# Side-chain substitutions in a nanobody against a helix-turn-helix protein

A lone phenylalanine, set in a helix among small aliphatic residues, distinguishes the site examined here. It belongs to the target, a helix-turn-helix domain-containing protein from Mycobacteriales. All structures and outcomes below are computed rather than measured, and real binding may differ.

Target sequence: MTKHQTDTSAALDRIASSPTADVEDVAAVFGVGRSTGYAAVKAGEWPVIKVRGRVRIPTAWVREQLRLDVAEPAVAAG

Starting nanobody: QVQLAESGGGLVQAGGSLRLSCAASGRTVTIGAVGWFRQAPGKERDFVAGILIAFDLTYYADSVKGRFTITRDNYKNTLYLQMDSLKPEDTAVYYCKGLIFDERTLRLFRVWGQGTLVTVSS

Modelled complex:
């Protein structure tokens, strides 16, 4: 079963310690469901890397999205 | 459209307390993280406190540790900044900043609130 692999605490640890994370971990970190995470990947909204046929997300990108200690403008003109 | 709104600012004497609110309005979105910032006149906007919502993990600037506390009301979907032991140097416009996931467009983006003024007099 995937309980401890998708545990919110464990997901954050994996994102901090590995160069890539699976889609479920990234979804948990952003507070969205697993199916929503895969939809975002399919739509091209999250960067992906294929590793041995598995879809992985670069954790550097995840950490950059979570940075709240920077006071820069949140949105470029869109 | 998604907007954040701060409230609860005002005039308070040194040593007093205020509670600021940050609430989302507009269509249903998921808020992944929220940060509080403040800007005194003529200064940069500085980080005050933040929370990663899914983890209930809070963190604070050194200048406010032990005096400010982030709390949530999940029933009202509102985030609060409890500010105790206020000092004149806490005087600033306070902003909340949210990391937003829009389930309709599947986009992740950041939104600032409009700000609420806190004035601490001696």
């Amino acid at each position: 079963m995937t309980k401890h692999q998708t545990d919110t605490s464990a997901a954050l640890d994996r994102i901090a310690s590995s160069p890539t994370a699976d889609v479920e971990d990234v979804a948990a970190v952003f507070g969205v469901g697993r199916s929503t995470g895969y939809a975002a990947v399919k739509a091209g909204e999250w960067p992906v890397i294929k590793v041995r046929g598995r879809v992985r997300i670069p954790t550097a990108w995840v950490r950059e999205q979570l940075r709240l200690d920077v006071a820069e403008p949140a949105v470029a003109a869109g | 459209q998604v907007q954040l709104a701060e409230s609860g600012g005002g005039l308070v004497q040194a040593g007093g307390s205020l509670r600021l609110s940050c609430a989302a309005s507009g269509r249903t979105v998921t808020i992944g993280a929220v940060g509080w910032f403040r800007q005194a006149p003529g200064k940069e906007r500085d980080f005050v406190a933040g929370i990663l919502i899914a983890f209930d993990l809070t963190y604070y600037a050194d200048s406010v540790k032990g005096r400010f506390t982030i709390t949530r009301d999940n029933y009202k979907n509102t985030l609060y900044l409890q500010m105790d032991s206020l000092k004149p140097e806490d005087t600033a416009v306070y902003y909340c900043k949210g990391l937003i996931f829009d389930e309709r467009t599947l986009r992740l983006f950041r939104v600032w609130g409009q700000g609420t003024l806190v004035t601490v007099s001696s």

The starting nanobody is the first lead, and each mutant is built on and compared with the current lead. Residues are numbered sequentially along each chain, without an antibody numbering scheme.

## 1. L52V and L108W

The binder's CDR2 Leu52 grazes target Leu66, while its CDR3 Leu108 rests against target Phe30, Trp61 and Gln65. The predicted verdict on L52V with L108W is a loss. No reliable pose emerges. Tryptophan may be too bulky for this aromatic patch, but the two substitutions cannot be separated.

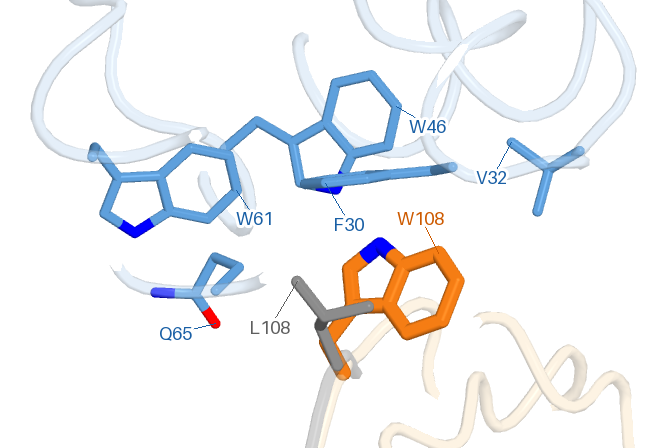
L108W beside target Phe30, Trp61 and Gln65, with the old side chain gray, the new one orange and target residues blue. Dashes in these pictures mark polar contacts in a single prediction; only those that persist from model to model count as bonds in the text.

## 2. L57Y

Binder Leu57, in CDR2, only brushes target Leu12. With L57Y, predicted binding goes up, and this mutant becomes the current lead. The tyrosine makes no persistent target contact, although binder Arg107 now packs against target Glu45. The benefit may be indirect, since local contacts do not explain it.

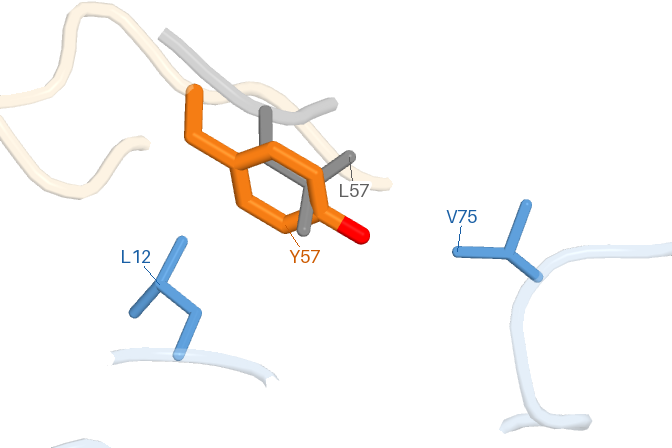
L57Y with target Leu12 and Val75.

## 3. R107N

In CDR3, binder Arg107 lies against target Glu45 and forms a salt bridge with it. R107N worsens predicted affinity. The shorter, neutral asparagine hardly reaches the glutamate, and binder Arg110 loses contacts with target Glu64 and Gln65. Removal of the charge pair is the likely cause.

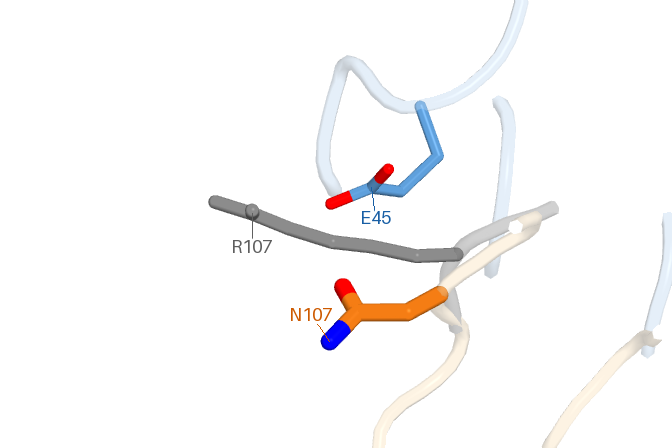
R107N with target Glu45.

## 4. L99Q and L106F

Both positions are in CDR3, where binder Leu99 meets target Phe30 and Leu66, and binder Leu106 covers target Ala39 and Ala40. For L99Q with L106F, the computed verdict is a large loss. The complex cannot be modelled with confidence. A polar amide among greasy side chains could be costly, though neither substitution is isolated.

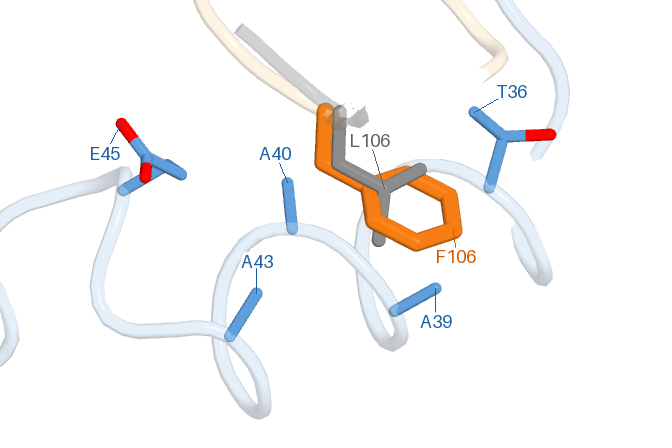
L106F with target Thr36, Ala39, Ala40, Ala43 and Glu45.

## 5. L106Y

Binder Leu106 sits on the helical surface formed by target Ala39 and Ala40. If L106Y is made, predicted binding goes down. The ring keeps both alanines and extends to target Thr36, Ala43 and Glu45, so wider coverage does not itself bring a benefit.

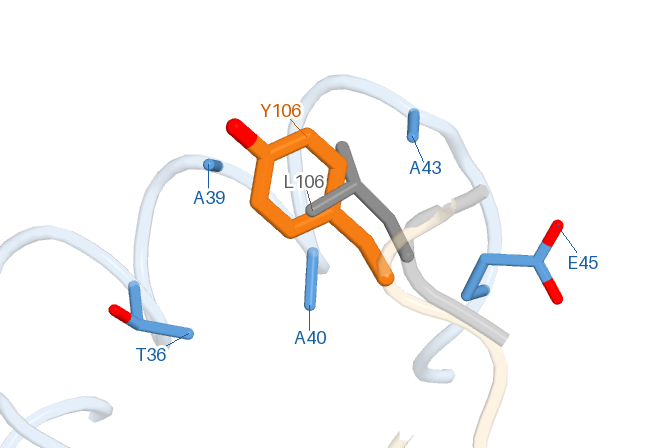
L106Y with target Thr36, Ala39, Ala40, Ala43 and Glu45.

## 6. L106F and R110Y

L106F again replaces the leucine over target Ala39 and Ala40, while R110Y replaces a CDR3 arginine that packs against target Gln65 and hydrogen-bonds to the Glu64 backbone. Modelled affinity worsens.

Binder Phe106 spreads as the tyrosine did, and Tyr110 hydrogen-bonds to the target backbone from Gln65 to Arg67. Binder Tyr59 gains target Leu68, but Arg107 stops packing against target Glu45, which may offset these additions. Because Phe106 permits a pose here, Gln99 becomes the likelier source of trouble in mutant 4.

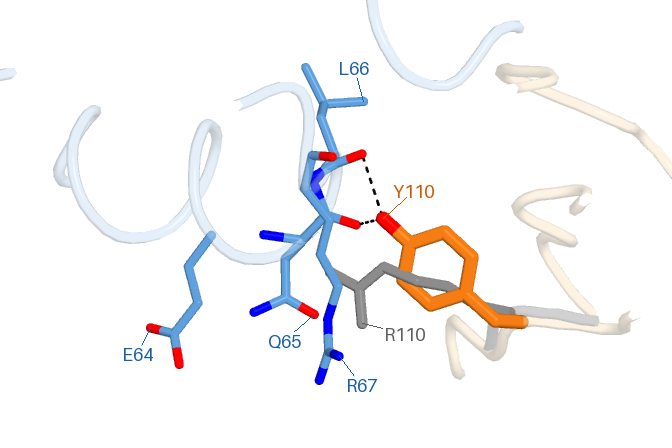
R110Y with target Glu64, Gln65, Leu66 and Arg67.

## 7. F55Y

Binder Phe55, in CDR2, contacts target Thr8, Leu12, Ala28 and Val29. The predicted verdict on F55Y is a loss. Tyrosine retains only Thr8, perhaps because this largely nonpolar patch accommodates the added hydroxyl poorly.

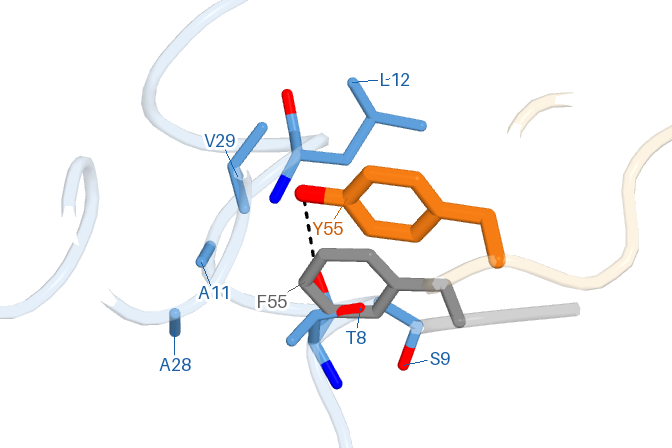
F55Y with target Thr8, Leu12, Ala28 and Val29.

## 8. F55R

F55R exchanges the same ring, lying against target Thr8, Leu12, Ala28 and Val29, for a charged chain. Binding is expected to go down. Arginine touches and hydrogen-bonds to Thr8 but leaves the rest of the patch. Binder Lys97 gains a hydrogen bond to the target Leu68 backbone, while binder Leu99 and Arg110 lose contacts. Large polar groups appear ill suited here.

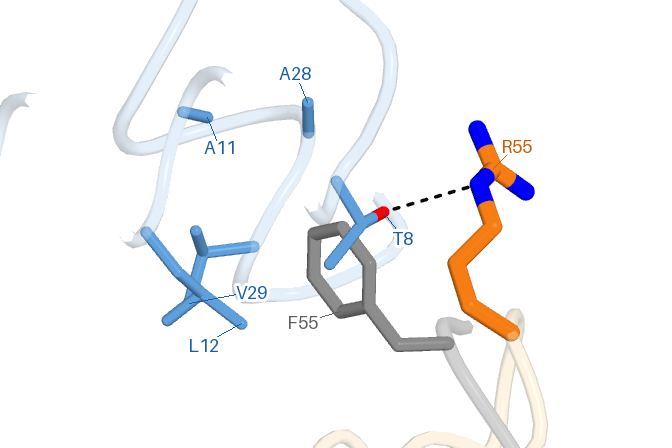
F55R with target Thr8, Leu12, Ala28 and Val29.

## 9. G32P and L52I

The binder's CDR1 Gly32 lightly touches target Val29 and Phe30, and its Leu52 now leans on target Leu12. G32P with L52I greatly improves predicted affinity, and both pass into the current lead.

Binder Pro32 packs against target Phe30, Ile52 against target Leu66, and Tyr59 against target Arg67, although binder Thr30, Leu99 and Arg110 each give up a contact. Proline may stiffen the loop while offering a nonpolar face, and branched isoleucine may fit more snugly, but neither can be credited alone.

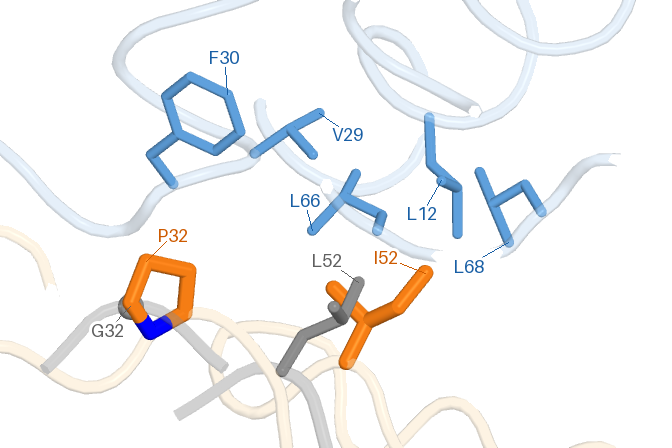
G32P and L52I with target Leu12, Val29, Phe30, Leu66 and Leu68.

## 10. L99W and T105D

In the current lead, CDR3 Leu99 packs against target Gln65, and Thr105 just reaches target Glu45. The computed verdict on L99W with T105D is a large loss. No dependable pose results. Crowding by tryptophan and repulsion between aspartate and glutamate are both plausible causes.

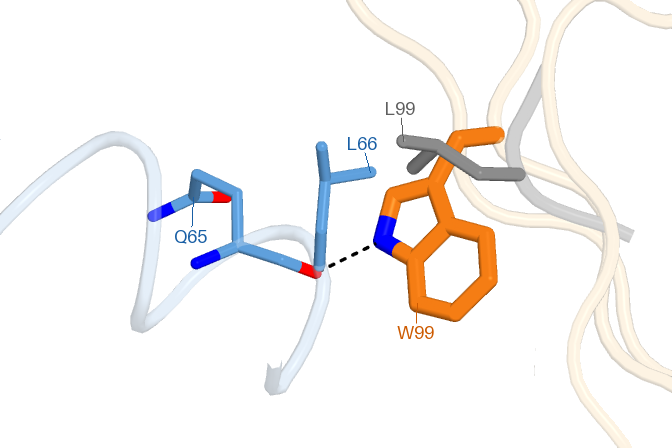
L99W with target Gln65 and Leu66.

## 11. Y59V and R110A

Binder Tyr59, in CDR2, hydrogen-bonds to the target Leu66 backbone and packs against Arg67, while binder Arg110 hydrogen-bonds to target Gln65. With Y59V and R110A, predicted binding goes down. Neither small side chain keeps a steady contact, and binder Arg107 loses its packing on target Glu45. New contacts from framework Phe37 and Phe47 apparently cannot compensate for the missing hydrogen bonds.

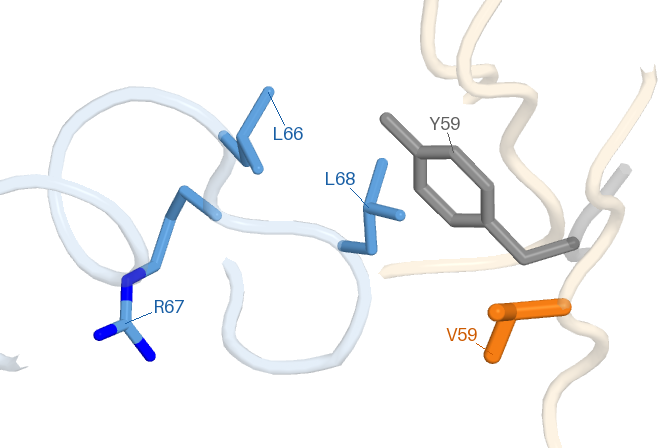
Y59V with target Leu66, Arg67 and Leu68.

## 12. L106Y

L106Y returns in the lead containing Pro32 and Ile52, whose Leu106 still covers target Ala39 and Ala40. Modelled affinity is essentially maintained, and the lead is unchanged. Tyrosine again adds target Thr36, Ala43 and Glu45. The framework phenylalanines gain contacts, while binder Tyr59 loses its packing on target Arg67. Comparison with mutant 5 suggests that the cost of this ring depends on background.

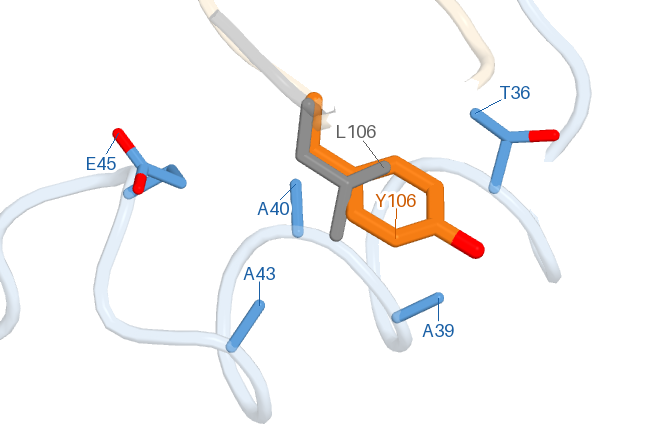
L106Y with target Thr36, Ala39, Ala40, Ala43 and Glu45, the old binder overlaid on the new pose.

## 13. T30V

Binder Thr30, in CDR1, rests against target Val32. The predicted verdict on T30V is neutral, and the substitution is not kept. Valine preserves the contact, suggesting that shape matters more than the hydroxyl. Binder Ile52 gains target Leu12 and Arg110 regains the target Glu64 backbone, without evident benefit.

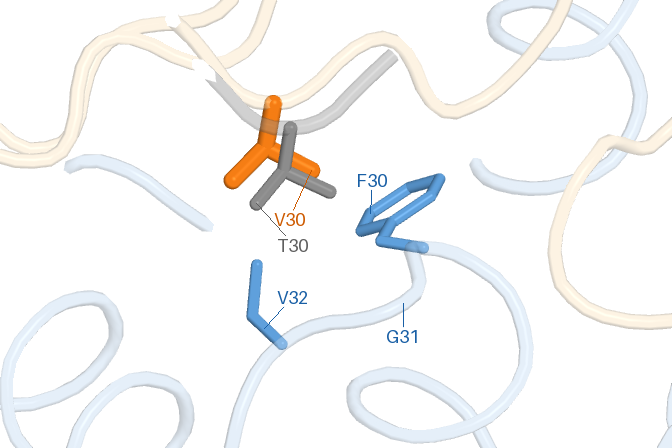
T30V with target Phe30, Gly31 and Val32.

## 14. P32Y

Binder Pro32 lies against target Phe30. If P32Y is made, predicted binding falls sharply. No credible pose is found, possibly because a position that accepts glycine and proline has no room for tyrosine.

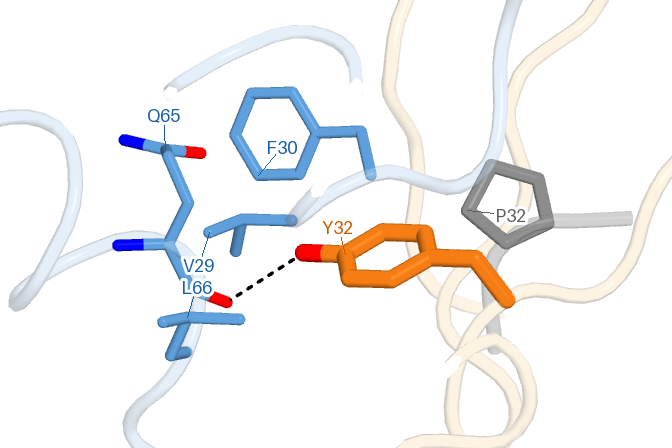
P32Y with target Val29, Phe30, Gln65 and Leu66.

## 15. F55A

Binder Phe55 now touches target Thr8, Leu12 and Val29. F55A improves predicted affinity and joins the current lead. Alanine keeps only Thr8, but binder Thr30, Ala33 and Phe37 gain contacts with target Gly31, Leu68 and Asp69, respectively.

Tyrosine and arginine also kept only Thr8 and fared worse in an earlier lead, so lost ring contacts alone seem not to explain their results. A small nonpolar residue may let the rest of the binder settle closer.

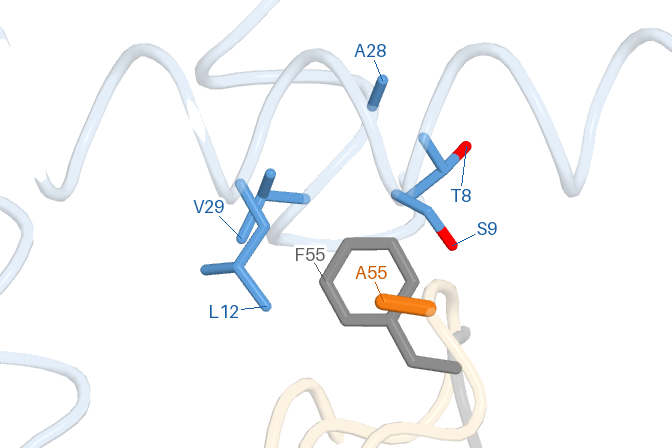
F55A with target Thr8, Leu12, Ala28 and Val29.

## 16. R107K and L108Y

Binder Arg107 forms its salt bridge with target Glu45, and binder Leu108 contacts target Phe30, Trp61 and Gln65. For R107K with L108Y, the computed verdict is a large loss. Lysine preserves the bridge, whereas tyrosine loses Gln65. Binder Ala33 and Phe47 also lose target Leu68, and Phe37 loses target Val70. This pattern suggests that the ring displaces the binder, although the lysine cannot be excluded.

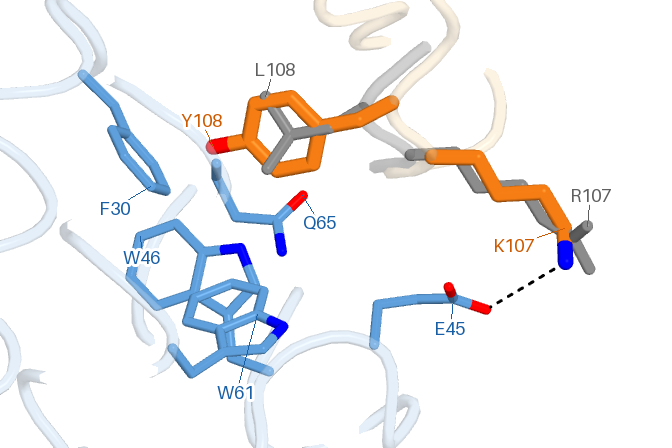
R107K and L108Y with target Phe30, Glu45, Trp46, Trp61 and Gln65.

## What the predictions favor

The best design is mutant 15, which carries G32P, L52I, F55A and L57Y. Its interface is confidently modelled, and its predicted binding is far better than that of the starting nanobody.

Final nanobody: QVQLAESGGGLVQAGGSLRLSCAASGRTVTIPAVGWFRQAPGKERDFVAGIIIAADYTYYADSVKGRFTITRDNYKNTLYLQMDSLKPEDTAVYYCKGLIFDERTLRLFRVWGQGTLVTVSS

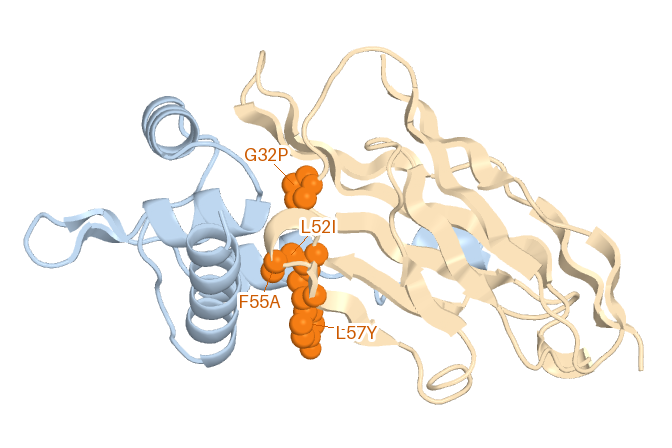
The whole final complex, with the target pale blue, the binder pale orange and side chains that differ from the start as orange spheres.

The predictions favor compact nonpolar side chains around target Phe30, Trp61 and Leu66, supplied by binder Pro32, Ile52, Leu99 and Leu108. Leucine at binder position 106 suffices for target Ala39 and Ala40, and alanine is preferred at 55. Binder Tyr57 ends up against target Leu12, and position 30 accepts threonine or valine. Never varied, binder Phe101 meets target Val32, Thr36 and Trp46, while Phe37, Phe47 and Lys97 hold the target loop from Leu68 to Glu72.

The favored polar features are a positive charge at binder position 107, facing target Glu45, and hydrogen-bond donors at 59 and 110 near target Glu64 to Leu66. The predictions disfavor tyrosine at binder position 32, large polar residues at 55 and asparagine at 107. On the weaker evidence of paired substitutions, they also argue against aromatic rings at 99 and 108, glutamine at 99 and aspartate at 105.